User: A loop phenylalanine, with a tryptophan nearby, marks the site this minibinder addresses on DNA polymerase III subunit chi from Pseudomonadota.

Target sequence: MGDVYFYHLTRSPLEVTLPMLVERSLRAGWHVAIRARDRERLGWLDEKLWLGPDDGFLAHGIAGGPHDALQPVLLTTGQERANDAQCLMAVDGAAVNASECADLARVCILFDGNDAAAVDRARGQWKELTDAGAGAQYWSEEGGGWRKKAEKQPG

Starting binder: MLSEKERKEIIEKIIDKIKEGVSPELLTAPALAMIYDSLEKKLKGVEPDEERIEKIAEYFIDYTKSVN

The two are predicted to dock like this:
């Protein structure tokens, strides 16, 4: 059981940070589910992931297509993990269940640190998940790198 | 921008390289269909040189091994 990782996005936007985390997860041997709140956001993410760095390649699909079970990265607005993802990346305040934190190898919550409403939603998610017993880590970008700023032990 | 014909030729080249790198039984028909569709989407926005063709093939070789 791992911690849920909160990424407070400021200097690096979502379309930079998310592919980096996905690539790290794939190198760890995990399939990934990316959860967003609406389909327009999924379409934007789908485009950004295909247009990513020319020397990189992140095969992915939006849930409901013909290849869901085989996708290394699956984009969804629901709670399905048809690709048996071991890693969940929730963006834009998409819901995360405490059971997912207990059962998955990694849960990441990415939120816009320059948006007060997004920060408030992330704070609520932190409280809800840690009250349910999840361990949590809070990461922000300072001095050109990601740093852990807070931590809560499971239990 | 690649023409449809050029894109198809590059995709077939990449698939041939993937087949060289994994046992044939690991490349099921559903897996190949997913790989083909992914390559079509990637190549709409990218004109790969030979080095990138090799890297894309290596990515799918590694993926195929990881899911089996």
């Amino acid at each position: 059981m791992g911690d849920v990782y909160f990424y407070h996005l400021t200097r690096s936007p979502l379309e930079v940070t998310l592919p980096m985390l996905v690539e790290r997860s794939l190198r760890a041997g995990w399939h990934v589910a990316i959860r967003a709140r609406d389909r327009e956001r999924l379409g934007w993410l789908d485009e950004k992931l295909w247009l990513g760095p020319d020397d990189g390649f992140l095969a992915h699909g939006i849930a409901g297509g013909p290849h869901d079970a085989l996708q290394p990265v699956l984009l969804t607005t629901g709670q399905e993990r048809a690709n048996d993802a071991q890693c969940l990346m929730a963006v834009d305040g998409a819901a995360v269940n405490a059971s997912e934190c207990a059962d998955l190898a990694r849960v990441c919550i990415l939120f816009d640190g320059n948006d007060a409403a997004a920060v408030d939603r992330a704070r609520g998610q932190w409280k809800e998940l840690t009250d349910a017993g999840a361990g949590a880590q809070y990461w922000s970008e300072e001095g050109g790198g990601w740093r852990k700023k807070a931590e809560k032990q499971p239990g | 921008m690649l023409s449809e014909k050029e894109r198809k030729e590059i995709i077939e080249k990449i698939i041939d390289k993937i087949k060289e790198g994994v046992s044939p039984e690991l490349l099921t028909a559903p897996a190949l269909a997913m790989i083909y569709d992914s390559l079509e989407k990637k190549l709409k926005g990218v004109e790969p040189d030979e080095e990138r063709i090799e890297k894309i093939a290596e990515y799918f070789i590694d993926y195929t091994k990881s899911v089996n």

How are the candidates judged?

Model: Each is compared with the incumbent, the best design so far. Every structure is computed, and every outcome is a prediction from the modelled interface, not a measurement.

User: What does R52N+V67L do in the binder's third helix?

Model: Arg52 lies against target Asp54 and hydrogen-bonds to its backbone, while Val67 grazes target His31. The pair is predicted to be tolerated, with no real change, so the starting design stays. Asn52 only brushes the target, Leu67 reaches target Leu70, and binder Tyr63 leaves target Pro72. Gains and losses may cancel.

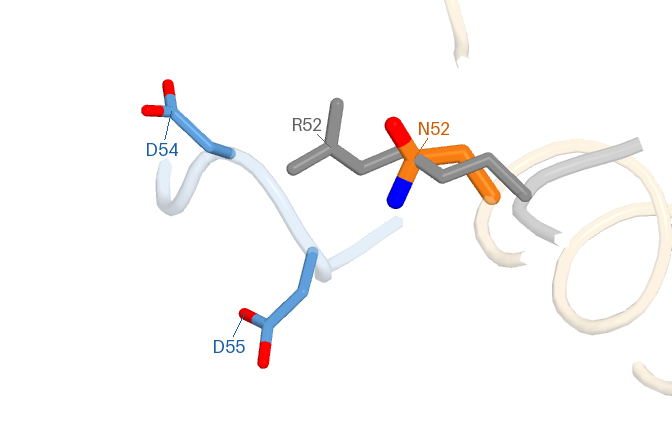
R52N beside target Asp54 and Asp55, with the old side chain gray, the new one orange and target residues blue. These views use one predicted model apiece and draw its polar contacts as dashes; the text goes by what most predictions agree on, which may be fewer bonds.

User: And F60R+Y63T, in the same helix?

Model: Phe60 rests on target Phe57 and Ala59; Tyr63 meets target Pro72 and hydrogen-bonds to the backbone of Leu70. Predicted binding is weaker. No reliable pose emerges, but removing two aromatic rings plausibly costs nonpolar contact.

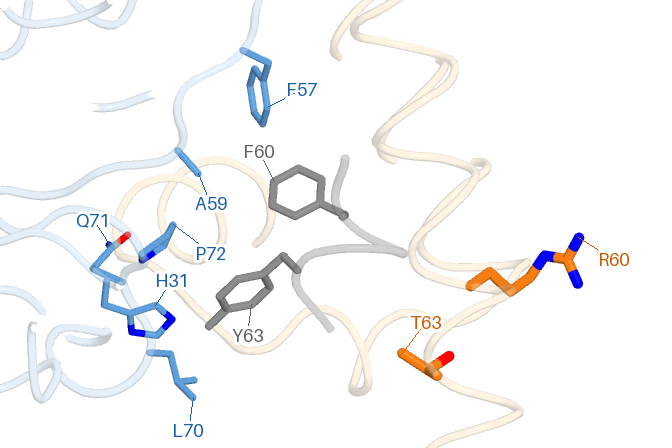
F60R+Y63T laid onto the earlier pose, near target Phe57, Ala59, Leu70 and Pro72.

User: What about R52D+V67K?

Model: This again replaces the arginine bonded to target Asp54 and the valine near target His31. Predicted affinity falls. The new contacts are uncertain; an aspartate might be repelled by target Asp54 and Asp55, though the lysine could also contribute.

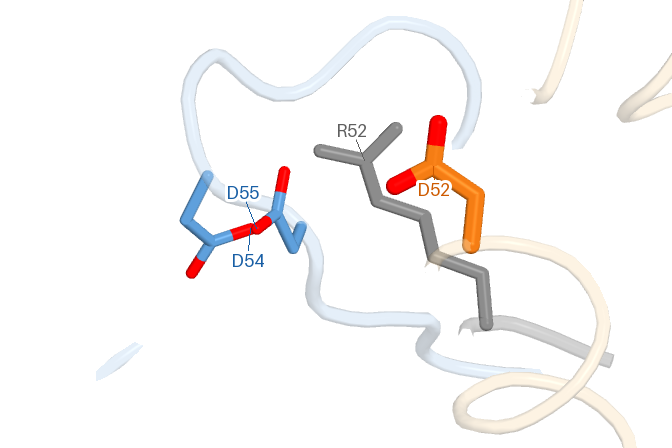
R52D with target Asp54 and Asp55.

User: How does Y59A fare?

Model: Binder Tyr59, in helix 3, sits against target Phe57 and Ala59, hydrogen-bonding to the latter's backbone. The mutation is predicted to be damaging. Its geometry is unresolved, but a methyl group presumably replaces neither ring nor hydroxyl.

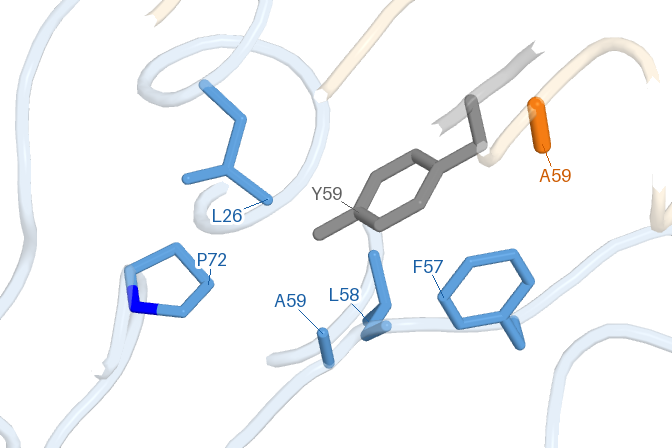
Y59A among target residues including Phe57, Ala59 and Pro72.

User: What happens with M34T+K42S in helix 2?

Model: Met34 touches target His67 and Leu70. Lys42 lies along target Trp50 and Phe57 and hydrogen-bonds to the backbones of Trp50 and Gly56. The modelled interface deteriorates, leaving no dependable pose. Shorter side chains may fail to reach, though neither mutation can be blamed alone.

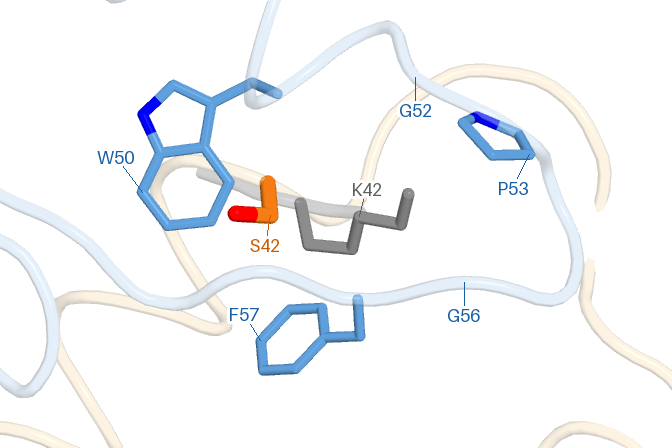
K42S placed on the earlier pose, with target Trp50, Gly56 and Phe57.

User: And V46R+F60M?

Model: Val46, in a binder loop, has no lasting target contact, whereas Phe60 meets target Phe57 and Ala59. Predicted affinity decreases. Loss of the ring is a possible cause, but the pose is uncertain and the arginine's effect is not separated.

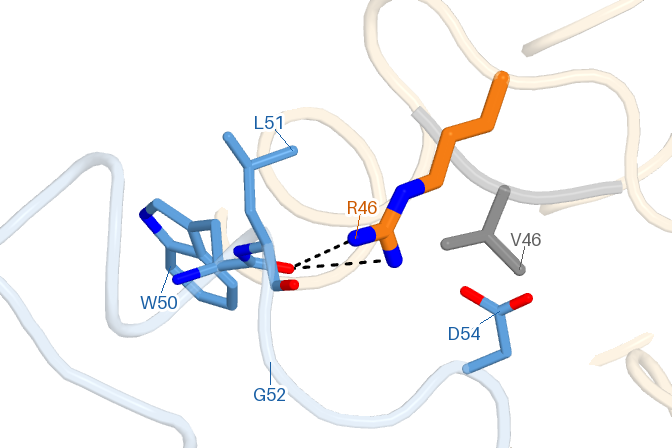
V46R near target Trp50, Leu51, Gly52 and Asp54.

User: What does M34F do?

Model: It replaces the methionine lying on target His67 and Leu70. Predicted binding is stronger, and this candidate becomes the incumbent. Phe34 keeps both partners and adds target Gln71 and Pro72. The broader ring probably covers this patch better, although binder Tyr59 loses its hydrogen bond to target Ala59, and binder Phe60 its contact there.

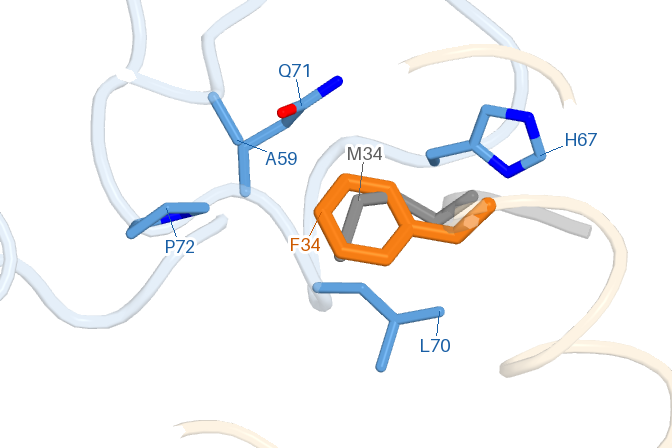
M34F with target His67, Leu70, Gln71 and Pro72.

User: From there, what about F34M+S38V?

Model: Phe34 covers that patch, while Ser38, a helical turn away, skims target Trp50, Phe57 and Ala59. Predicted affinity falls sharply, and the pose is unreliable. Restoring methionine likely explains part of it; the size of the drop suggests that branched valine also fits poorly.

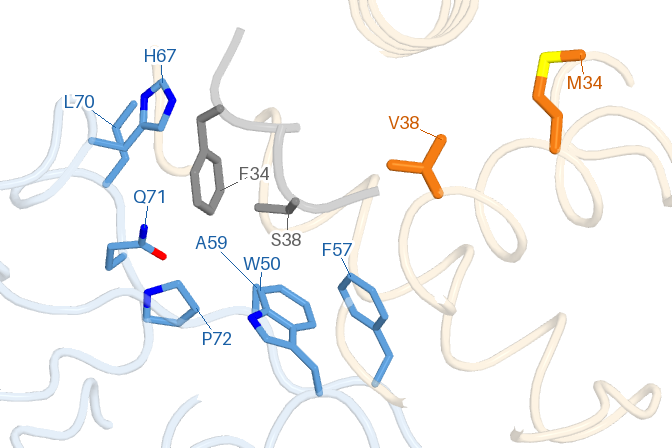
F34M+S38V overlaid on the earlier pose, with target Trp50, Phe57, His67 and Leu70.

User: How about I56T?

Model: In the incumbent, Ile56 of helix 3 only brushes target Phe57. Predicted binding is much weaker. So light a contact does not explain this, and there is no trustworthy pose. Isoleucine may help hold the binder's helices together.

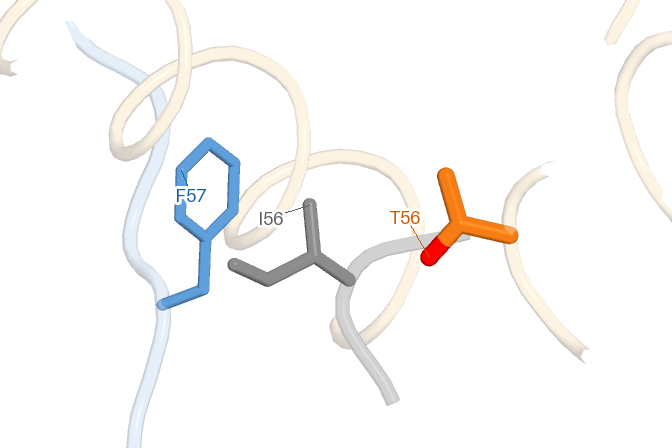
I56T set on the earlier pose beside target Phe57.

User: And D37N?

Model: Asp37, in helix 2, touches and hydrogen-bonds to target His67. The mutation is predicted to be severely damaging. The new contacts are unknown, but asparagine is similar in size and neutral, which points to the lost charge.

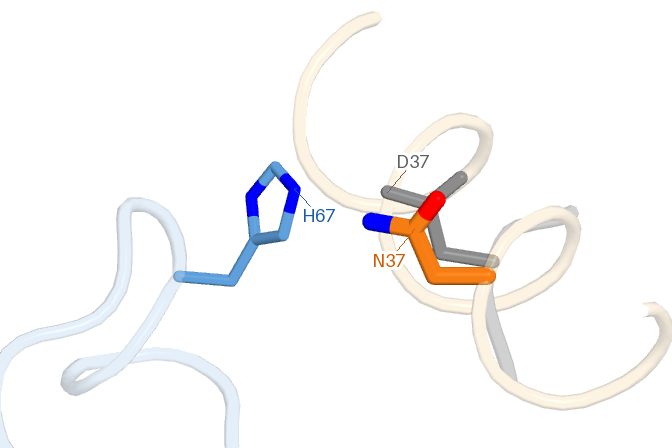
D37N next to target His67.

User: What does F60M do alone?

Model: Phe60 now rests on target Phe57 only. The modelled interface deteriorates greatly, with no credible placement for the methionine. A flexible chain seems a poor substitute for contact between rings.

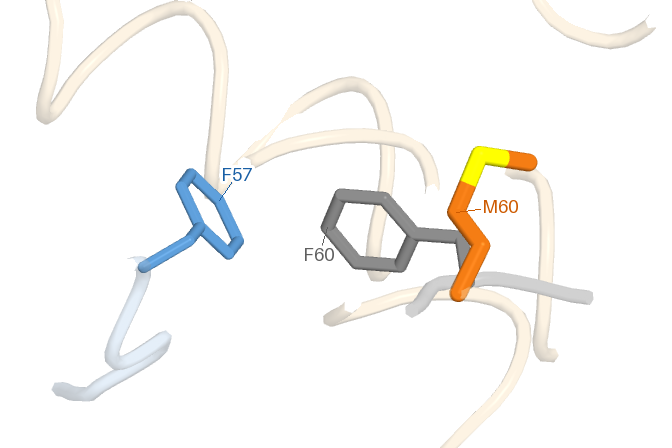
F60M superimposed on the earlier pose, with target Phe57.

User: What about K41R+K42Y?

Model: Both lysines lie on target Trp50; Lys42 also meets target Phe57 and bonds to the backbones of Trp50 and Gly56. Predicted affinity rises substantially, and both mutations carry forward. Arg41 stays on Trp50, and Tyr42 touches both target rings without those backbone bonds. Binder Asp37 also loses its hydrogen bond. Flat side chains may suit this aromatic surface, but the credit cannot be divided.

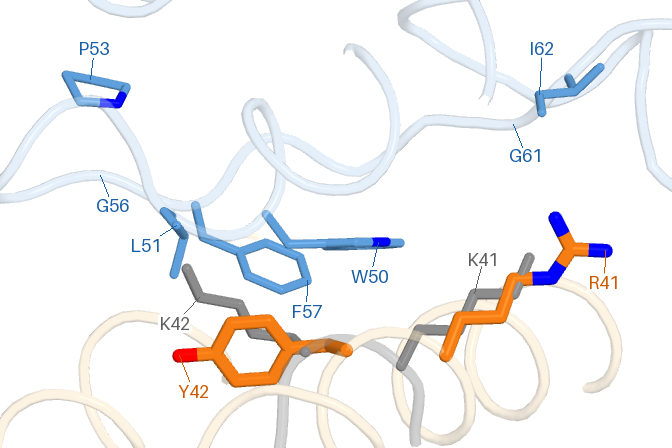
K41R+K42Y among target residues including Trp50, Gly56 and Phe57.

User: And G45L, at the end of helix 2?

Model: Gly45 makes no consistent target contact. The mutation is predicted to be advantageous and joins the incumbent. Leu45 reaches target Glu47 and Trp50, probably covering surface that glycine leaves open.

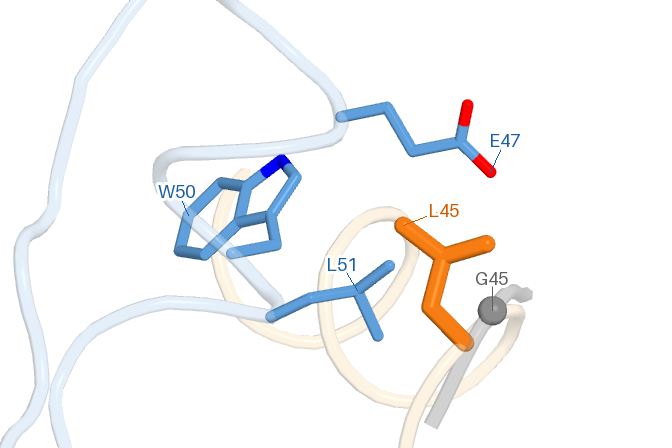
G45L with target Glu47, Trp50 and Leu51.

User: How does D37T compare?

Model: Asp37 now touches target His67 without a hydrogen bond. Predicted affinity decreases, so aspartate stays. Thr37 keeps the contact and even forms a hydrogen bond to His67. Together with D37N, this suggests that negative charge matters more here than that bond.

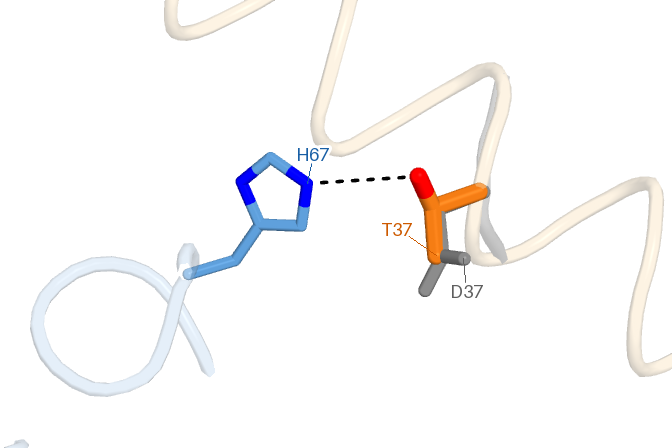
D37T beside target His67.

User: What about F34L?

Model: Phe34 spans target His67, Leu70, Gln71 and Pro72. Predicted binding is weaker, and phenylalanine is retained. Leu34 misses Pro72, as methionine does, although binder Phe60 regains target Ala59. The ring's reach to the proline may be its advantage.

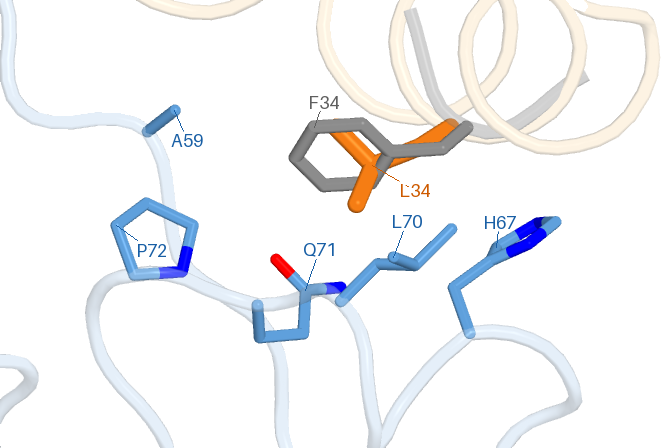
F34L with target His67, Leu70, Gln71 and Pro72.

User: And A31M+L45H?

Model: Ala31, in helix 2, grazes target Leu70, and Leu45 lies on target Glu47 and Trp50. The modelled interface improves, making this the incumbent. Met31 still only grazes Leu70, His45 keeps leucine's partners, and binder Tyr59 loses contact with target Ala59, so the contacts do not explain the gain. Histidine might suit a mixed acidic and aromatic patch, but neither mutation is isolated.

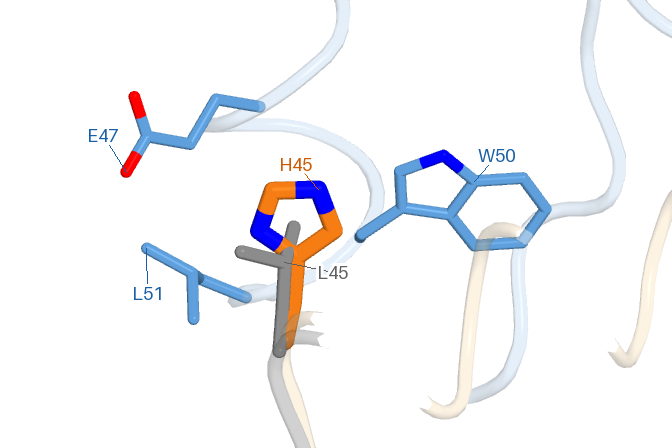
L45H near target Glu47, Trp50 and Leu51.

User: Which candidate is best overall?

Model: The one carrying A31M+M34F+K41R+K42Y+G45H. Its predicted binding is much stronger than the starting design's, and its interface is modelled with confidence.

Its sequence: MLSEKERKEIIEKIIDKIKEGVSPELLTAPMLAFIYDSLERYLKHVEPDEERIEKIAEYFIDYTKSVN

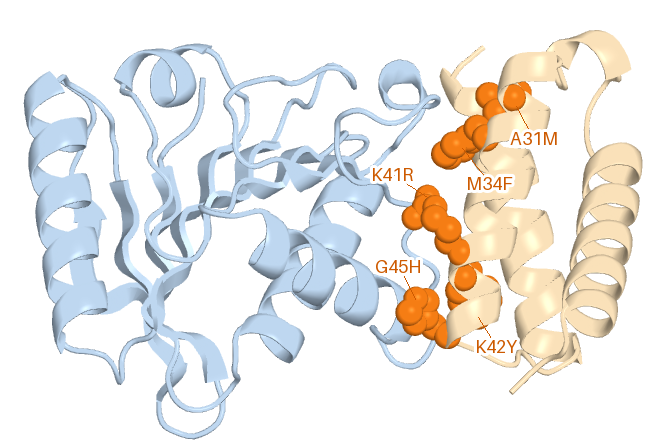
The whole final complex, with the target pale blue, the binder pale orange and side chains that differ from the start as orange spheres.

User: What does this target want from a binder?

Model: The predictions favor nonpolar, largely aromatic cover for target Phe57, supplied by binder Leu39, Tyr42, Ile56, Tyr59 and Phe60. Around target Trp50 they favor binder Arg41 and Tyr42 as a pair, plus a side chain at position 45, such as histidine or leucine, that also reaches target Glu47. At target Leu70 and Pro72, the favored design places two rings, Phe34 and Tyr63.

Charged residues complete the modelled interface. Binder Asp37 sits by target His67, binder Arg41 forms a salt bridge with target Asp46, and binder Arg52 hydrogen-bonds to the backbones of target Asp54 and Gly56.

In the binder, the predictions argue against removing the rings at 34, 59 or 60, making 56 polar, or neutralizing 37. Valine at 38 and aspartate at 52 also look unfavorable, though only on the evidence of paired mutations.